# Mutating a minibinder against WalR

The target is the bacterial transcriptional regulatory protein WalR.

Target sequence: MTKKEIALLKLLIERRNEVVSREQILETVWGYDIYPSTRTVDNFILAFRKYFEVDPKIPQYFFSVRGVGYKFVCK

Starting binder sequence: QKKKKKKKKKKEEEEEERIEKKKKRKNLKRNIRILFRIFKDFLKHSSNEEDKKEFSEVFKKIYRNAQRKIRRLAEEEEEEEEEEKKKKQ

Modelled complex:
């Protein structure tokens, strides 16, 4: 797990049960100057699901909110 | 010659698959340890007891699932090693 993946994981856990937009993720993890495309964020979420979900195809903790972003569900 | 080359290539692919599975198991162990450290740090800074309880329960479920996956991978490695022993006998 890379430094950037760890930073994203921390952000989602810190803001658990809240939707964090892809733009907010990019700004918080990479900053304002130079950051990758939203695809990089999507790939990080896929990796988290692969590591931590029972079934990555049916996520219970790392949810997508279509058109907005992602959340870590802690309930 | 053709048979010999195919058999050698197949054996190399099988060895590469075994190495990759061991790497997958090691990576999963590392990643769950990192997650555990993040959860511990978060629990230290939280003052809400109900929030701590919910957080701990989610972590327990994730941790148990990861340990189950690790155990399953280890069992597959043992089965493959036993099959290799039988082929060499």
């Amino acid at each position: 797990m890379t430094k950037k993946e760890i930073a994203l994981l921390k952000l989602l856990i810190e803001r658990r049960n809240e939707v964090v937009s892809r733009e907010q993720i990019l700004e918080t993890v990479w900053g304002y100057d130079i950051y990758p495309s939203t695809r990089t964020v999507d790939n990080f979420i896929l990796a988290f699901r692969k590591y931590f979900e029972v079934d990555p195809k049916i996520p219970q903790y790392f949810f997508s909110v279509r058109g907005v972003g992602y959340k870590f569900v802690c309930k | 010659q053709k048979k010999k080359k195919k058999k050698k290539k197949k054996k190399e692919e099988e060895e590469e698959e075994r190495i990759e599975k061991k790497k997958k198991r090691k990576n999963l162990k590392r990643n769950i340890r990192i997650l555990f450290r993040i959860f511990k740090d978060f629990l230290k800074h939280s003052s809400n007891e109900e929030d701590k309880k919910e957080f701990s329960e989610v972590f327990k479920k994730i941790y148990r699932n990861a340990q189950r996956k690790i155990r399953r991978l280890a069992e597959e490695e043992e089965e493959e090693e036993e099959e290799e022993k039988k082929k060499k006998q």

All structures and binding outcomes here are predictions, with no affinity measurements behind them.

## The contact faces of the binder's helices

The first mutant combines L28M, F39Y, I62T and N65A, and computed binding goes down sharply. No reliable pose emerges, so only the old contacts offer clues. Binder I62 sits against the target's F52, Y61 and F72, an aromatic patch that a smaller, polar threonine may cover poorly, though any of the mutations could be responsible.

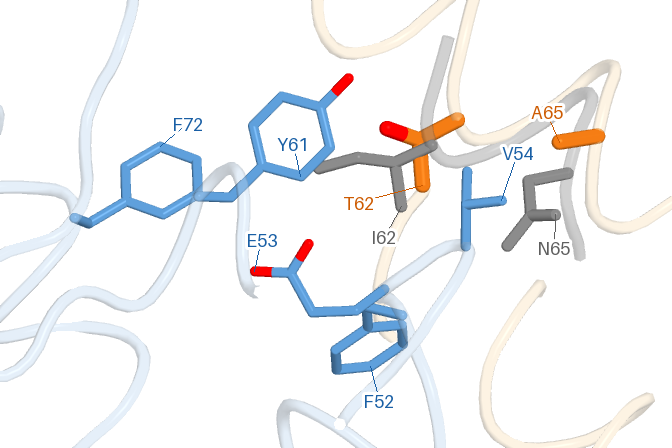
I62T and N65A overlaid on the earlier pose near target F52, E53, V54, Y61 and F72, with old side chains gray, new ones orange and target residues blue. Only one of the repeated predictions is pictured each time, with dashes for its possible hydrogen bonds; some don't hold up in repeat predictions, and the text doesn't count them.

With L28M, N31E, L35K and N65T, computed binding also goes far down, and the binder cannot be placed with confidence. Binder L35 normally rests on target L9 and F52. Burying a lysine's charge there would probably be costly.

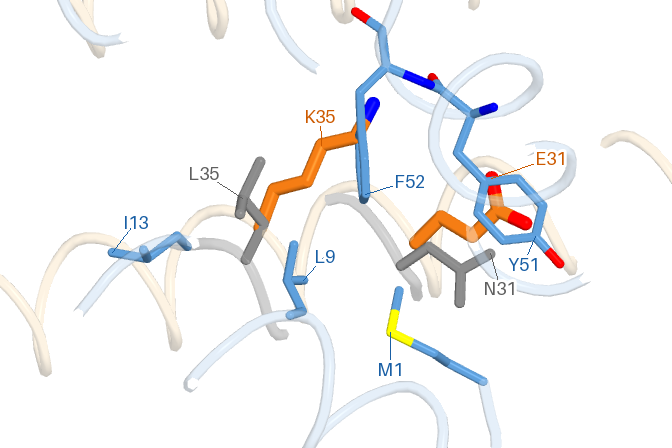
L35K and N31E overlaid on the earlier pose near target M1, L9, Y51 and F52.

D51N, F55Y, N65L and K69I together bring a large drop in computed binding. The pose is uncertain, but the chemistry suggests lost polar anchors. The binder gives up the charge that pairs D51 with target R16, along with the N65 and K69 side chains that hydrogen-bond to the target backbone at E53 and, for K69, at K50.

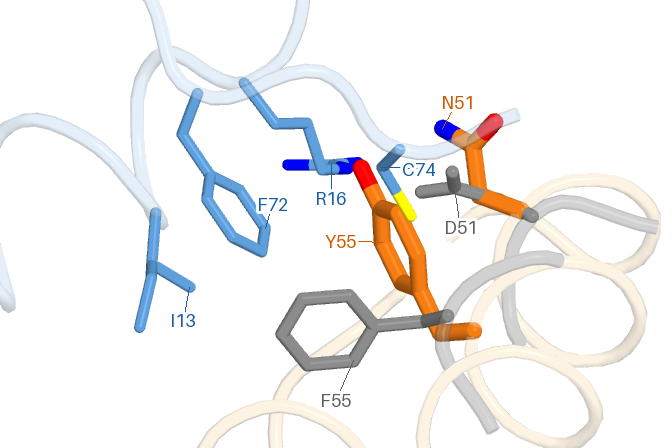
F55Y and D51N overlaid on the earlier pose near target I13, R16, F72 and C74.

The pair I32L and F39V leaves computed binding about level. Binder I32 touches target F52 and binder F39 touches target I13, whereas neither replacement keeps a steady contact. These contacts appear dispensable at this stage, perhaps helped by binder F55 now reaching target F72. The mutations are not kept.

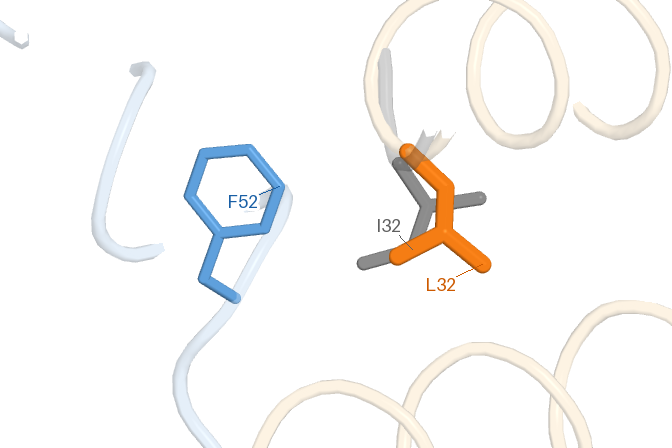
I32L beside target F52.

Computed binding goes down steeply with F39M, F55W, V58A and N65K, and no dependable complex is predicted. Tryptophan may crowd the space binder F55 occupies against target I13, R16 and C74. Alanine may meanwhile leave a gap where binder V58 meets target Y61, F72 and C74.

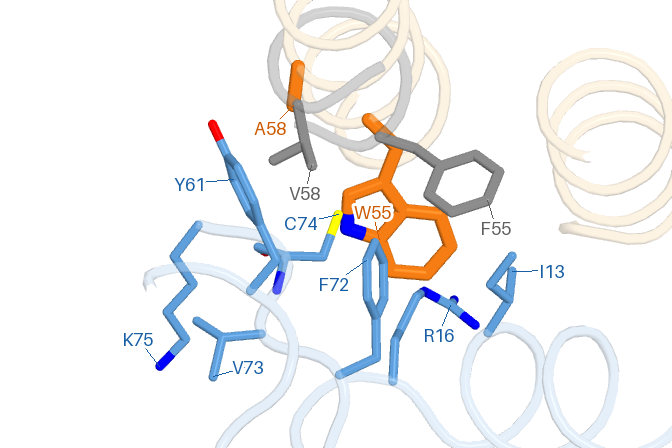
F55W and V58A overlaid on the earlier pose near target I13, R16, Y61, F72 and C74.

The mutant carrying I34M, I38R, F55Y and I62V likewise shows a large fall in computed binding and no trustworthy pose. Binder I38 lies on target L9 and K10, so arginine would bring a positive charge up to both a nonpolar side chain and a lysine. That is one plausible cause among several.

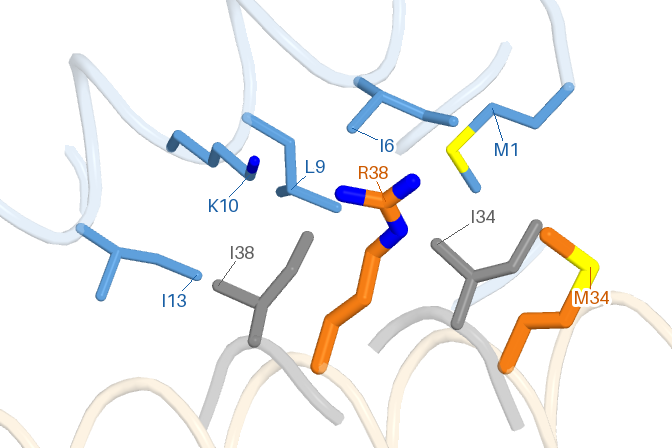
I38R and I34M overlaid on the earlier pose near target M1, I6, L9 and K10.

## The target's R16 edge and C-terminal end

With F42E and E54I, computed binding goes up. Binder E42 keeps the phenylalanine's contacts with target I13, E14 and R16 and adds a salt bridge to R16, although it sits near the like charge of E14. At binder position 54, glutamate only grazes target C74, while isoleucine packs against C74 and K75. Either the charge pair or the added nonpolar surface could explain the gain. Both mutations carry forward.

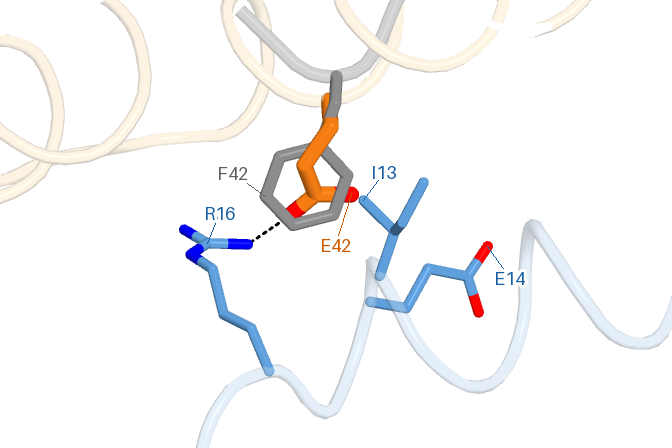
F42E beside target I13, E14 and R16.

Adding R30H, F55I, N65D and K69Q sends computed binding far down, leaving the pose unresolved. Aspartate at binder position 65 cannot donate asparagine's hydrogen bond to the backbone of target E53, and it brings negative charge toward that acidic residue. Every mutant that alters N65 has fared badly, but always alongside other changes.

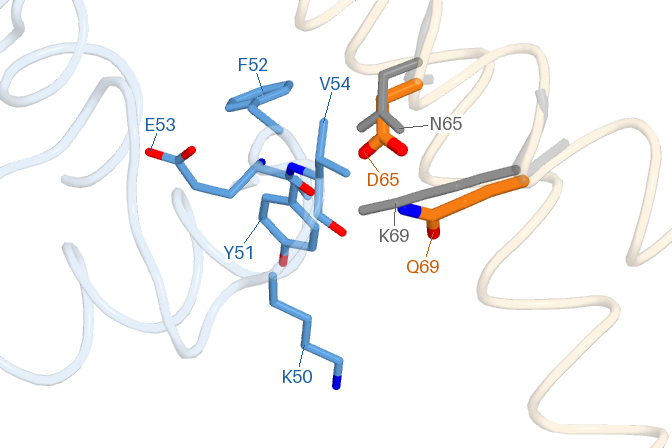
N65D and K69Q overlaid on the earlier pose near target K50, Y51, E53 and V54.

Computed binding goes up with K6D, N31A, S47T and V58T. Binder positions 6 and 47 have no steady target contact before or after. Binder A31 lets go of target M1 but stays on Y51 and F52, and alanine generally suits a helix better than asparagine. Binder T58, similar in shape to valine, keeps its contacts with target Y61 and C74, while binder K69 gains a hydrogen bond to the backbone of target Y51. No single mutation can take the credit, and the whole set enters the best design so far.

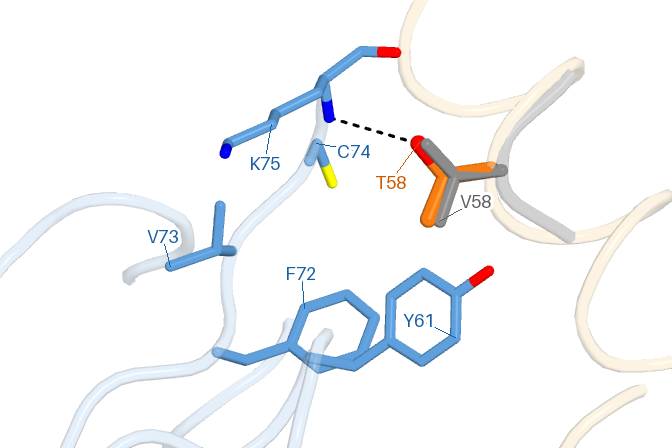
V58T beside target Y61, F72, C74 and K75.

## The target's aromatic patch and nearby backbone

F55L, I62L, K69N and E81K produce little change in computed binding. Binder L62 covers the same target aromatics as isoleucine, and binder N69 still hydrogen-bonds to the backbone of target K50 and Y51, though not E53. Binder L55 loses target I13, but binder F39 picks up I13 and F72. Position 81 stays off the interface. Gains and losses seem to balance, and this mutant is set aside.

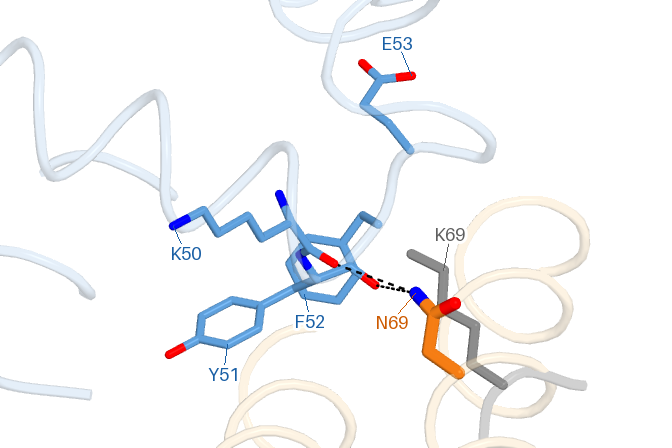
K69N beside target K50, Y51, F52 and E53.

Under L28F, R30K, I38W and F55L, computed binding goes down. Binder F28 extends from target Y51 onto M1 and F52, while binder A31 loses both Y51 and F52. Binder W38 leaves target L9 and reaches E14, and binder L55 again misses target I13. The larger rings may displace useful packing as they make contacts of their own.

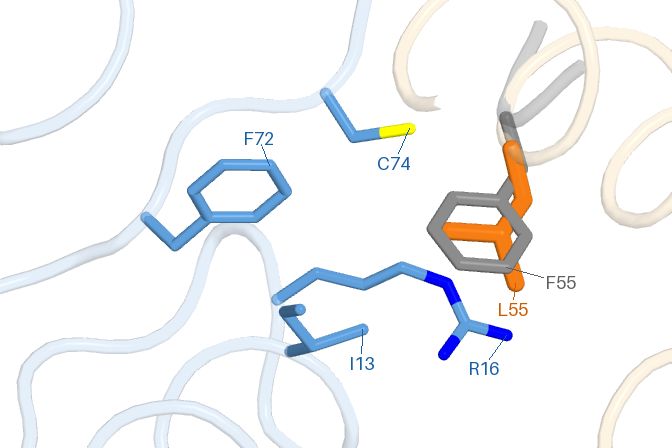
F55L beside target I13, R16, F72 and C74.

Computed binding also goes down for E17R with K69N. Binder position 17 makes no steady contact in either form. This time binder N69 holds none of lysine's hydrogen bonds to the backbone of target K50, Y51 and E53, and binder N65 loses its bond to E53 too. Asparagine kept part of this network in the earlier mutant, so the shorter side chain seems a less dependable anchor whose effect varies with its surroundings.

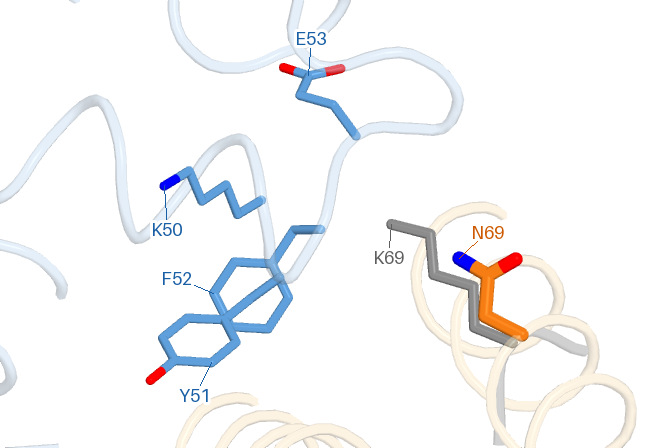
K69N beside the target stretch from K50 to E53.

## Packing around the target's first helix

The combination N27D, H45K, F55A and E78K makes computed binding go up. Binder position 27 still only brushes target Y51, and positions 45 and 78 have no steady contact. Binder A55 gives up target I13 and scarcely reaches R16 and C74, while binder F39 settles against target I13 and F72. Removing one ring may make room for another, although the other mutations could contribute.

Binder E42 loses its salt bridge to target R16 here, so the improvement evidently does not need it. This mutant becomes the best design so far.

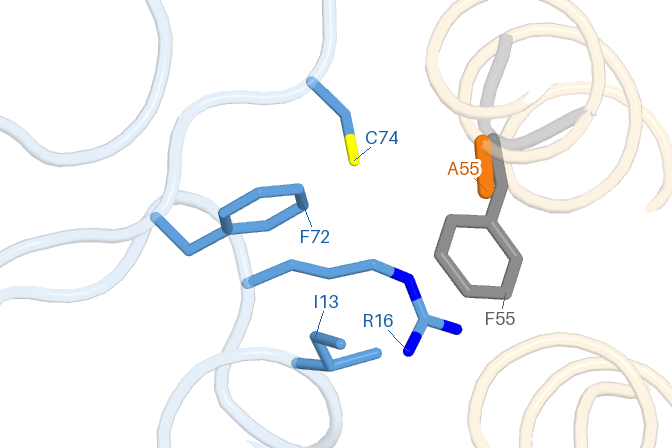
F55A beside target I13, R16, F72 and C74.

R30I with I34V leaves computed binding essentially unchanged. Binder position 30 has no steady contact either way, and binder V34 touches target M1 and I6 just as isoleucine does. A slightly smaller nonpolar side chain seems adequate here, but neither mutation is retained.

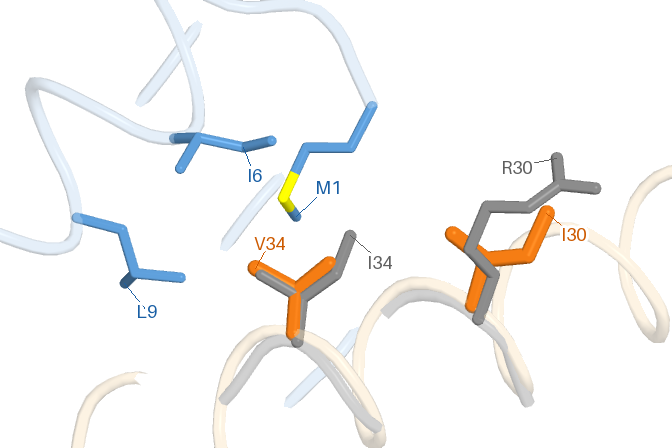
I34V and R30I near target M1, I6 and L9.

When I34V is joined by L35I, D51E and K69Y, computed binding goes down. Binder V34 keeps its contacts, and binder I35 adds target I13 to L9 and F52. However, binder E51 loses aspartate's salt bridge to target R16, and binder Y69 merely skims target K50 and Y51 in place of lysine's backbone hydrogen bonds. Those polar losses are the likeliest explanation, despite salt bridges forming from binder E42 to target R16 and from binder K45 to target E14.

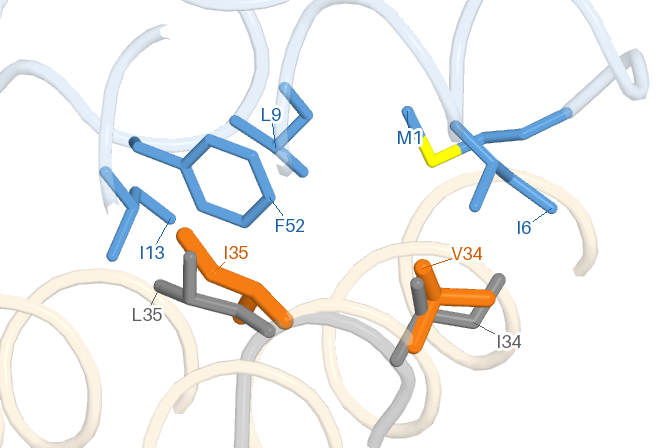
L35I and I34V near target M1, I6, L9, I13 and F52.

L35V, E42K, S46Q and T58L take computed binding a long way down, with no credible pose. In the best design so far, binder T58 fits against target Y61, F72 and C74 and hydrogen-bonds to the backbone of K75. Leucine is bulkier and lacks the hydroxyl. Valine at binder position 35 may also fall short of target L9 and F52, but these effects cannot be separated.

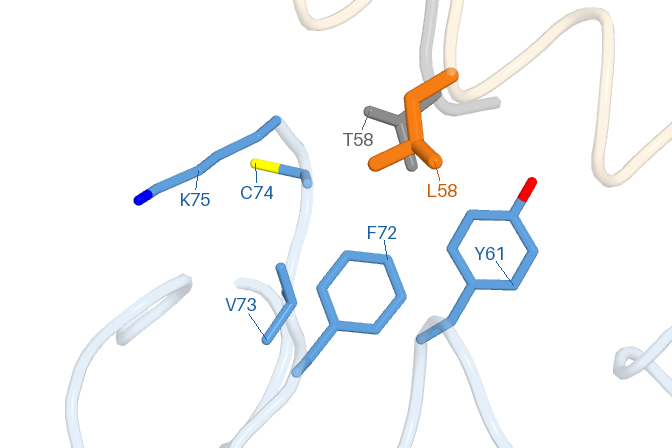
T58L overlaid on the earlier pose near target Y61, F72, C74 and K75.

## What WalR wants from a binder

The best design overall carries K6D, N27D, N31A, F42E, H45K, S47T, E54I, F55A, V58T and E78K. Its computed binding is far above that of the starting design, and its interface is predicted with confidence.

Final binder sequence: QKKKKDKKKKKEEEEEERIEKKKKRKDLKRAIRILFRIFKDELKKSTNEEDKKIASETFKKIYRNAQRKIRRLAEEEKEEEEEEKKKKQ

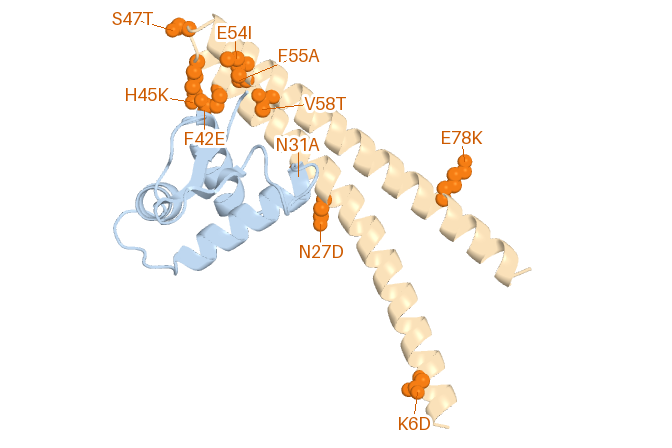
The final complex, with the target pale blue, the binder pale orange and side chains that differ from the start shown as orange spheres.

The predictions favor a nonpolar core of moderately sized side chains. Binder L28, A31, I32, I34, L35 and I38 cover target M1, I6, L9, I13, Y51 and F52. Binder I62 meets target F52, Y61 and F72, and binder I54 rests on target C74 and K75. A small residue at binder position 55 goes well with F39 lying on target I13 and F72, and threonine at 58 offers both a compact fit and a hydrogen bond.

Around that core, the predictions favor binder D51 paired with target R16, binder K69 reaching the backbone of target K50, Y51 and E53, and binder N65 retained beside target V54. They lean against positive charges at binder positions 35 and 38, larger side chains at 28, 38, 55 and 58, and loss of the polar anchors. Because these mutations all came in groups, each preference remains an inference.